# Mutations in a minibinder against a bacterial anti-sigma factor antagonist

Target sequence: MNFDVTEERGVILIILNGEMVGGPDATALSEKLHDLITDNKKKIMLDMSEVRWMNSSGLGILIGALNTIRKADGNLKLFGLTDKPRHLLKITQLDKVFDICQTKEEAIDQFV

Starting binder sequence: DVEEKALKFVEAFIEFLGSDGSIEGLFEIVEHLKELLENVDISEDEKEEFKKELEEILDEVEGEELNSEEILDLAFDLFDIYIKVMEAVEENQ

A model of the two together, with the target as the first chain:
Amino acid sequence: MNFDVTEERGVILIILNGEMVGGPDATALSEKLHDLITDNKKKIMLDMSEVRWMNSSGLGILIGALNTIRKADGNLKLFGLTDKPRHLLKITQLDKVFDICQTKEEAIDQFV
Amino acid sequence: DVEEKALKFVEAFIEFLGSDGSIEGLFEIVEHLKELLENVDISEDEKEEFKKELEEILDEVEGEELNSEEILDLAFDLFDIYIKVMEAVEENQ
Repeated sequence: MNFDVTEERGVILIILNGEMVGGPDATALSEKLHDLITDNKKKIMLDMSEVRWMNSSGLGILIGALNTIRKADGNLKLFGLTDKPRHLLKITQLDKVFDICQTKEEAIDQFV
Repeated sequence: DVEEKALKFVEAFIEFLGSDGSIEGLFEIVEHLKELLENVDISEDEKEEFKKELEEILDEVEGEELNSEEILDLAFDLFDIYIKVMEAVEENQ
């Protein structure tokens, strides 16, 4: 997995690409989130539309991101869930924990 | 109900990941998983299989002093069991 970071209308967009299965991906994303928090960038949305596979370690990455952002009084939104990640979030009840939007525009609108 | 107990497990796991990762926190996760397993609508053969997986994890805890990395690994092993349980619940519906 890799990721790209952009900013739109005061919201940080992190575009995830590839499989969320743990390992170095978790470290890289965690480090980026801490950098963003240090720069006072606390409105963050994850684009998951190119993530087609996720396991429990991948959920750990999302939970770690949530905890990091919440500790800084930020807000995290997810959008673009594909079938496998959506299913995993639903069966684990994490769909009741994460703030999930249908589209990027919906996520941005909820921040502004 | 099963959804309520599943959510309690998940909340305990989230709390664990956001904390110092103590052995006490690990055992709270275990207790929520045990309670969930007693209440899910799956076959007794499936329940027994999951109980064996849980006991294998608990055997790793017994008699060992664990560092925080080892405790974290065990917490993710418990989370893997939780996912398998919830997949089994869905398949039996």

The site on the anti-sigma factor antagonist was largely helical. Hydrophobic Leu59, Ile63, Ile91, Leu94 and Val97 lay among polar groups from Ser56, Asn67, Thr92 and the loop residue Gln93. The 93-residue binder met this surface with helices 1 and 4.

All structures were computed, and every outcome reflects an assessment of a predicted interface rather than a measurement. Each trial mutated the parent, the best binder up to that point, and was compared with it.

## Trial 1: Glu87Pro

Glu87, on helix 4, rested against target Ile91. With proline, predicted affinity fell sharply. Pro87 kept that contact, but the binder shifted, and its Ile14 and Leu17 left target Ile63. Proline lacks a backbone amide hydrogen and probably distorted the helix.

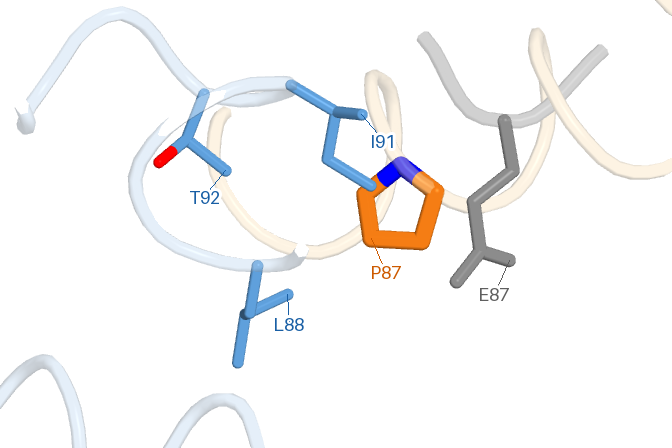
Glu87Pro, with the old side chain gray, the new one orange, and target Leu88, Ile91 and Thr92 blue. These views use one predicted model apiece and draw its polar contacts as dashes; the text counts only contacts that most of the models share.

## Trial 2: Leu17Glu + Tyr82Lys

Leu17, on helix 1, touched target Ile63, while Tyr82, on helix 4, hydrogen-bonded to the backbone of target Thr92. The variant scored about level with the parent and was not kept. Both contacts survived, and Glu17 and Lys82 added hydrogen bonds to target Asn67 and Gln93, respectively. The cost of desolvating two charges may have offset these bonds.

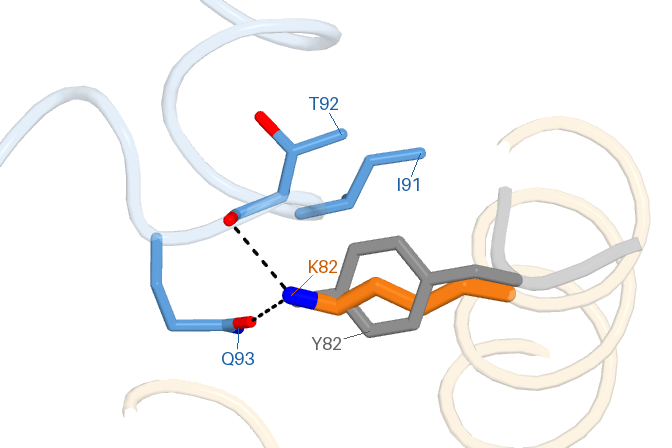
Tyr82Lys beside target Ile91, Thr92 and Gln93.

## Trial 3: Leu7Thr

Leu7, on helix 1, only grazed target Gln93 and Val97. Threonine scored far below the parent. It still brushed Gln93, and so small a contact change does not explain the loss. Threonine's weaker helix propensity may have contributed.

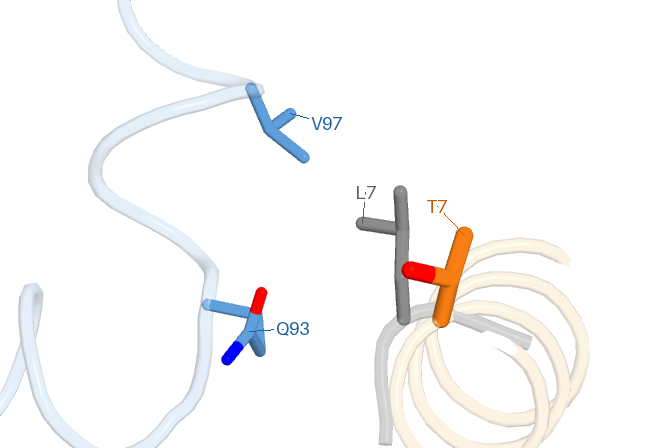
Leu7Thr near target Gln93 and Val97.

## Trial 4: Leu17Asn + Asp80Leu

Leu17 lay against target Ile63, and Asp80, on helix 4, hydrogen-bonded to target Ser56. Predicted affinity hardly moved, and the parent stayed. Both new side chains made only glancing contact, while binder Phe79 reached target Ile63. Neither original interaction appeared essential.

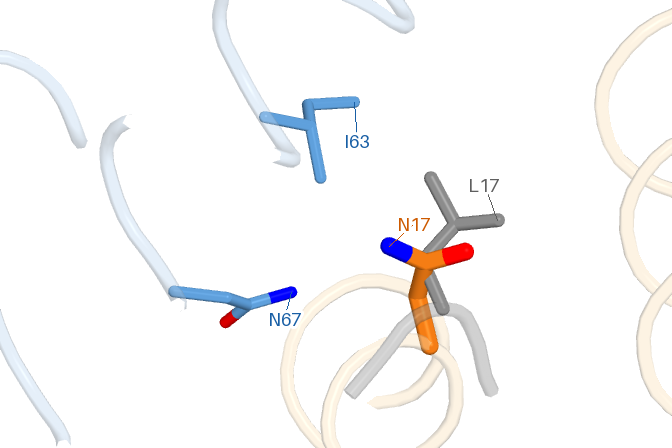
Leu17Asn with target Ile63 and Asn67.

## Trial 5: Ile14Leu + Leu17Lys

On helix 1, both old residues touched target Ile63; Ile14 also met target Val97 and made a backbone hydrogen bond to target Asn67. The pair was expected to reduce affinity greatly. Their packing persisted, but the hydrogen bond disappeared. Altered branching at position 14 or the new charge could have been responsible.

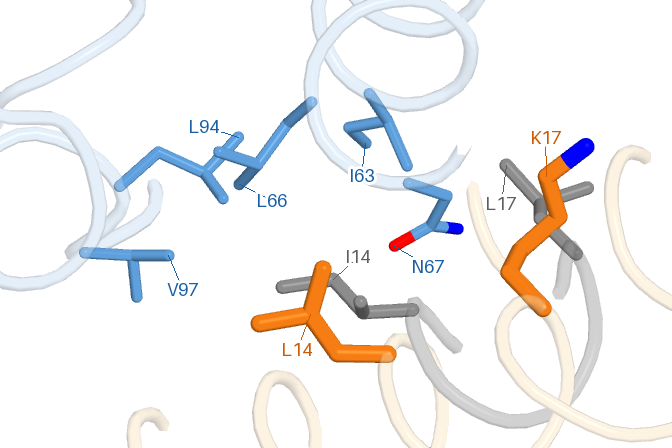
Ile14Leu + Leu17Lys among target Ile63, Asn67, Leu94 and Val97.

## Trial 6: Leu17Asn + Met86Trp

Leu17 contacted target Ile63, and Met86, on helix 4, contacted target Ile91. This variant badly underperformed in silico. Both replacements kept their partners, but binder Glu87 lost target Ile91. Because Asn17 had been tolerated in trial 4, the bulky tryptophan was the likelier cause, though it was not tested alone.

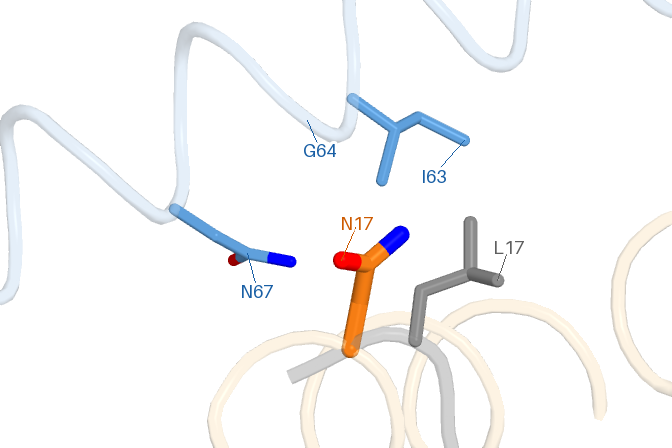
Leu17Asn facing target Ile63, Gly64 and Asn67.

## Trial 7: Ala6Val + Phe79Arg

Ala6, on helix 1, skimmed target Gln93, whereas Phe79, on helix 4, sat against target Ser56 and Leu59. Predicted affinity fell steeply. The binder could not be placed reliably, leaving its new contacts unknown. A charge beside hydrophobic Leu59 was plausibly costly, although valine may have contributed.

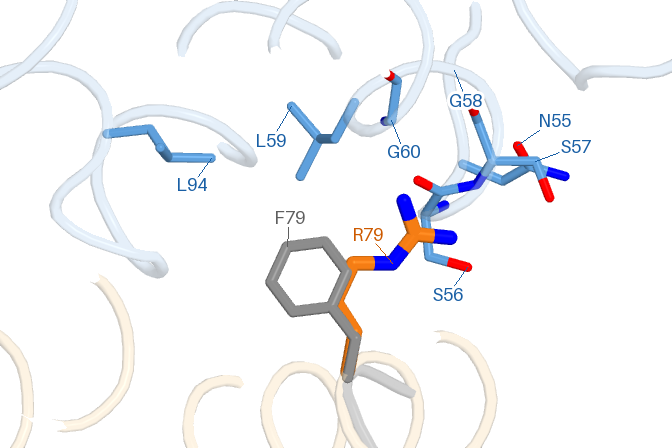
Phe79Arg, overlaid on the parent's pose, near target Ser56, Leu59 and Leu94.

## Trial 8: Ile14Val

Ile14 bridged target Ile63 and Val97. Shortening it left predicted affinity essentially unchanged, and isoleucine was retained. Val14 lost Val97 but kept Ile63 and the backbone hydrogen bond to target Asn67. A smaller β-branched residue apparently sufficed.

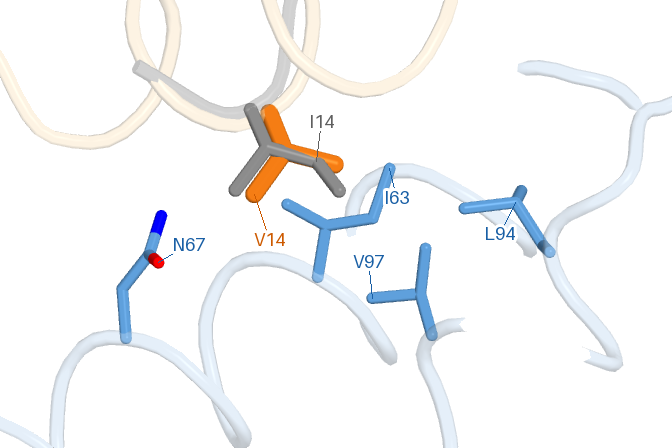
Ile14Val amid target Ile63, Asn67, Leu94 and Val97.

## Trial 9: Leu7Ile + Phe79Val

Leu7 lightly touched target Gln93 and Val97, and Phe79 met target Ser56 and Leu59. The variant scored below the parent. Ile7 engaged Gln93 more closely, while Val79 kept only Ser56. Losing the ring's reach to Leu59 was one plausible cause; β-branching at position 7, shared with the earlier threonine, was another.

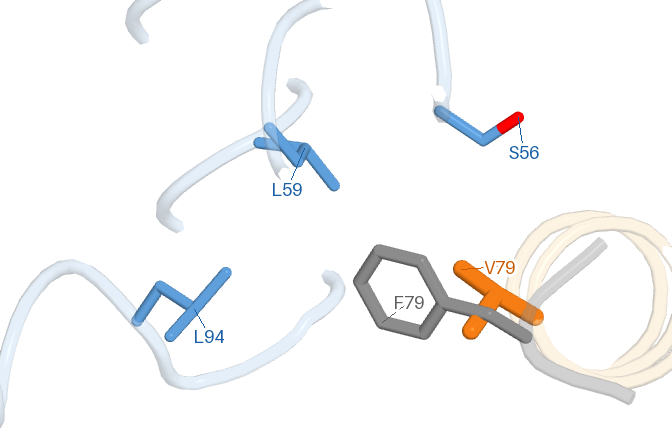
Phe79Val with target Ser56, Leu59 and Leu94.

## Trial 10: Glu3Gln + Asp80Ser

Glu3, on helix 1, formed a salt bridge with target Lys96, and Asp80 hydrogen-bonded to target Ser56. A large fall in predicted affinity followed their replacement. Both interactions vanished, as did the backbone hydrogen bonds from binder Ile14 and Gly18 to target Asn67 and Lys71. Since Asp80 had been replaceable in trial 4, the salt bridge may have mattered more, perhaps by positioning helix 1.

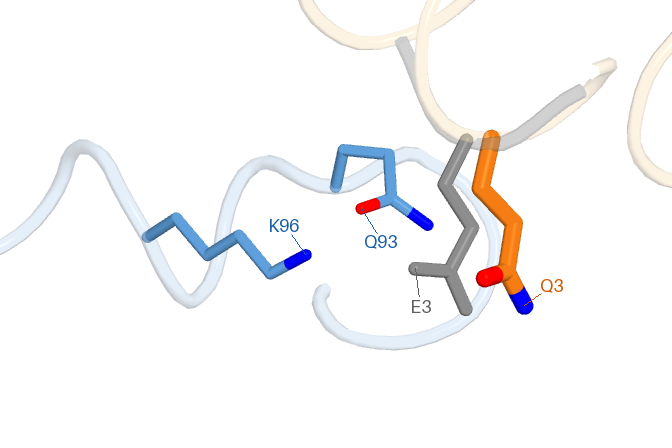
Glu3Gln near target Gln93 and Lys96.

## Trial 11: Phe76Tyr + Tyr82Phe

Phe76, on helix 4, covered target Ser56, Ser57 and Gly60, and Tyr82 hydrogen-bonded to the backbone of target Thr92. Predicted affinity rose, and the variant became the parent.

Tyr76 kept Ser56 and Gly60, while Phe82 lay against Thr92 without the hydrogen bond. Binder Leu7, Ile14 and Glu90 gained packing with target Gln93, Leu94 and His87, respectively. Moving a hydroxyl between the rings may have seated both helices better, but neither mutation could be credited alone.

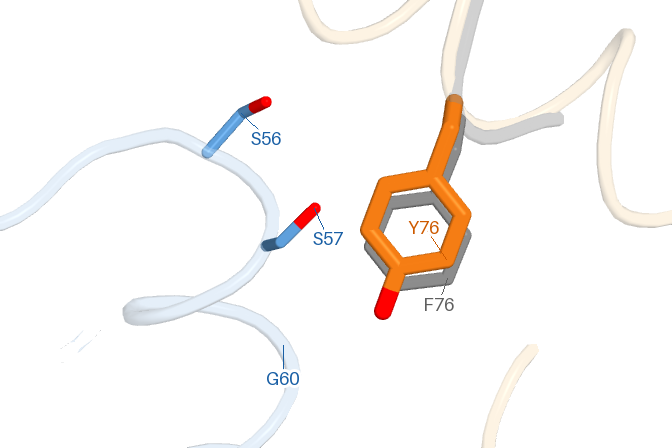
Phe76Tyr beside target Ser56, Ser57 and Gly60.

## Trial 12: Phe79Tyr

Phe79 rested on target Ser56 and Leu59. Adding a hydroxyl was expected to reduce affinity markedly. Tyr79 kept both contacts, but binder Ile14 lost target Leu94. The hydroxyl was probably unwelcome in these hydrophobic surroundings, consistent with a preference for a large nonpolar residue.

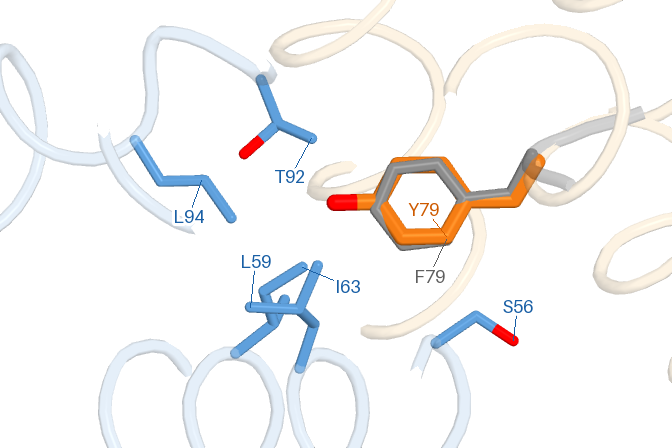
Phe79Tyr among target Ser56, Leu59, Ile63, Thr92 and Leu94.

## Trial 13: Tyr76Arg + Met86Val

Tyr76 lay over target Ser56 and Gly60, and Met86 touched target Ile91. The pair scored far below the parent. Arg76 found no stable partner; Val86 kept Ile91, but binder Glu87 lost it. Removing a flat ring from these small target residues probably hurt, as might valine's poor fit to a helix.

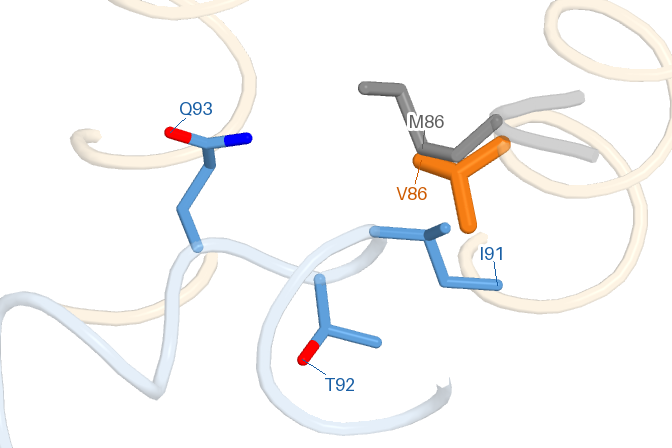
Met86Val next to target Ile91, Thr92 and Gln93.

## Trial 14: Val10Ser

Val10, on helix 1, contacted target Leu94. The serine variant outperformed the parent in silico and replaced it. Ser10 preserved that contact and added a hydrogen bond to the backbone of target Thr92. Its small hydroxyl may have satisfied a backbone group left unpaired by Tyr82Phe.

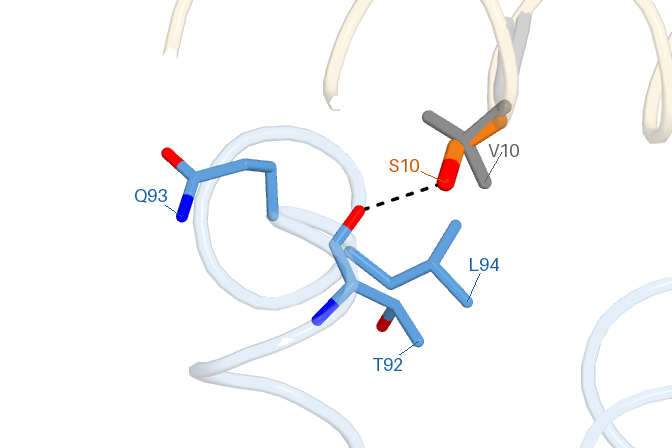
Val10Ser with target Thr92, Gln93 and Leu94.

## Trial 15: Gly18Ala

Gly18, on helix 1, made a backbone hydrogen bond to target Lys71. Alanine scored about the same and was not adopted. It gave up that bond for contact with target Asn67, apparently an even exchange.

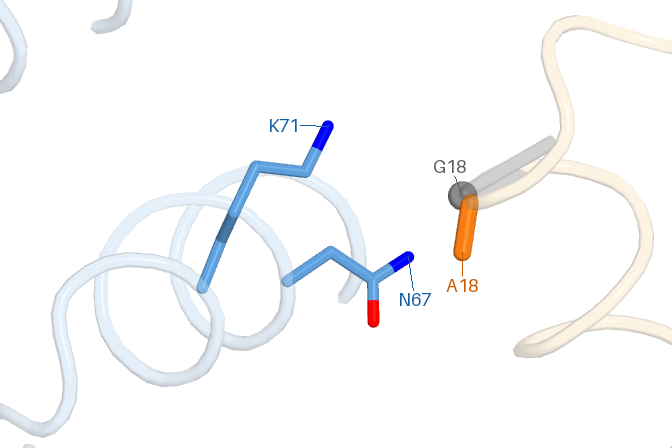
Gly18Ala near target Asn67 and Lys71.

## Trial 16: Ser10Leu

Ser10 hydrogen-bonded to the backbone of target Thr92 and touched target Leu94. With leucine, predicted affinity dropped sharply. Leu10 met target Gln93 and Leu94 but lacked the bond, and binder Ile14 lost target Leu94 and Val97. The larger side chain probably wedged helix 1 away.

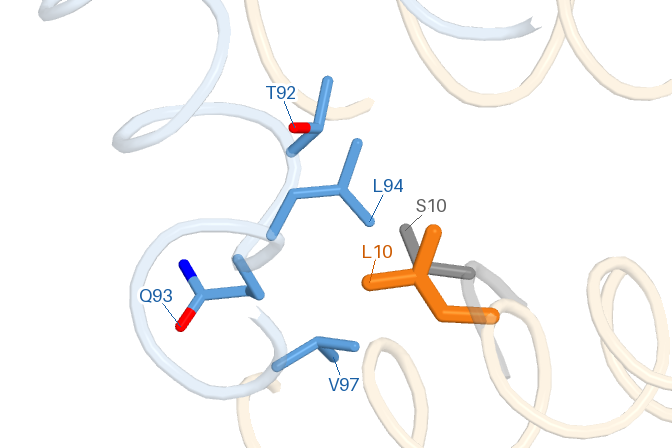
Ser10Leu beside target Thr92, Gln93, Leu94 and Val97.

## Trial 17: Leu17His + Phe82Met

Leu17 leaned on target Ile63, and Phe82 on target Thr92. Predicted affinity held steady, so the parent remained. Both replacements kept these partners, and binder Phe79 and Ile83 also reached Thr92. Neighboring side chains seemed able to accommodate the changes.

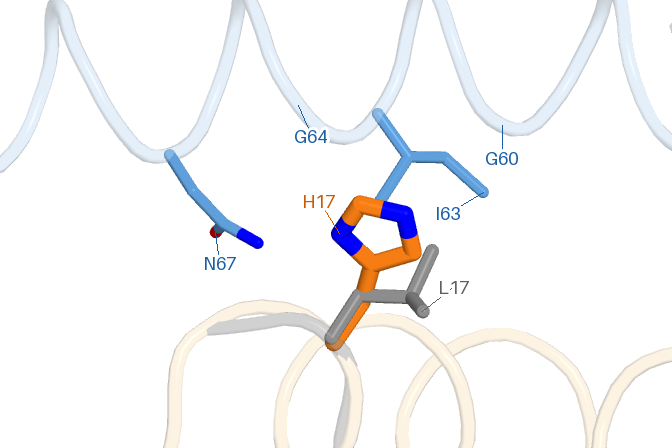
Leu17His facing target Gly60, Ile63, Gly64 and Asn67.

## Trial 18: Ala6Gly

Ala6 made marginal contact with target Thr92 and Gln93. Glycine roughly matched the parent in silico and was not carried forward. Its contacts were similarly faint, suggesting that the methyl group contributed little.

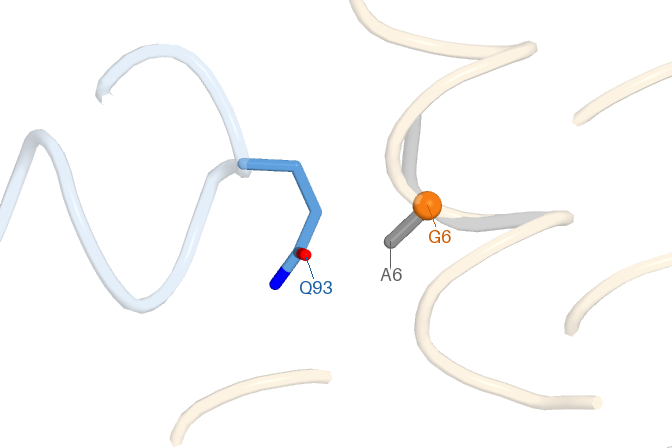
Ala6Gly near target Gln93.

## The final design and what the target favors

The best design, from trial 14, carried Val10Ser + Phe76Tyr + Tyr82Phe and scored far above the start, with a confidently predicted interface.

Final binder sequence: DVEEKALKFSEAFIEFLGSDGSIEGLFEIVEHLKELLENVDISEDEKEEFKKELEEILDEVEGEELNSEEILDLAYDLFDIFIKVMEAVEENQ

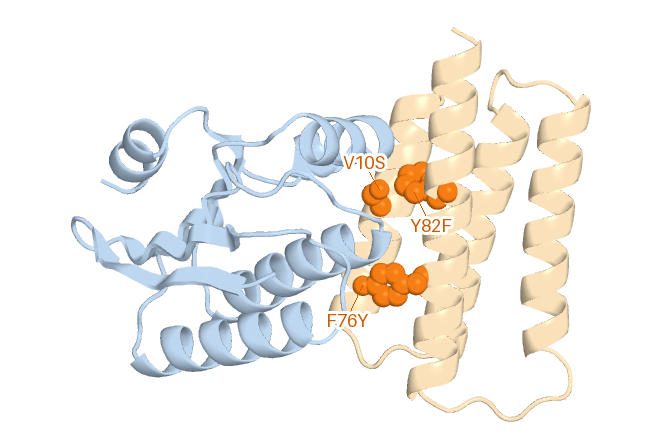
The final complex, with the target pale blue, the binder pale orange, and side chains differing from the start as orange spheres.

On binder helix 1, the predictions favored a small hydrogen-bonding residue at position 10, facing the backbone of target Thr92, and isoleucine or valine at 14, against target Ile63. Glu3 and Leu7 were best retained. On helix 4, they favored phenylalanine at 79 against target Leu59, an aromatic ring at 76 over target Ser56 and Gly60 (best as Tyr76 paired with Phe82), and methionine at 86 beside target Ile91.

Binder positions 17 and 82 accepted varied chemistry in several pairings, although extra hydrogen bonds there brought no predicted gain. The clearest things to avoid were proline at 87, threonine at 7, a bulky residue at 10 and a polar group at 79.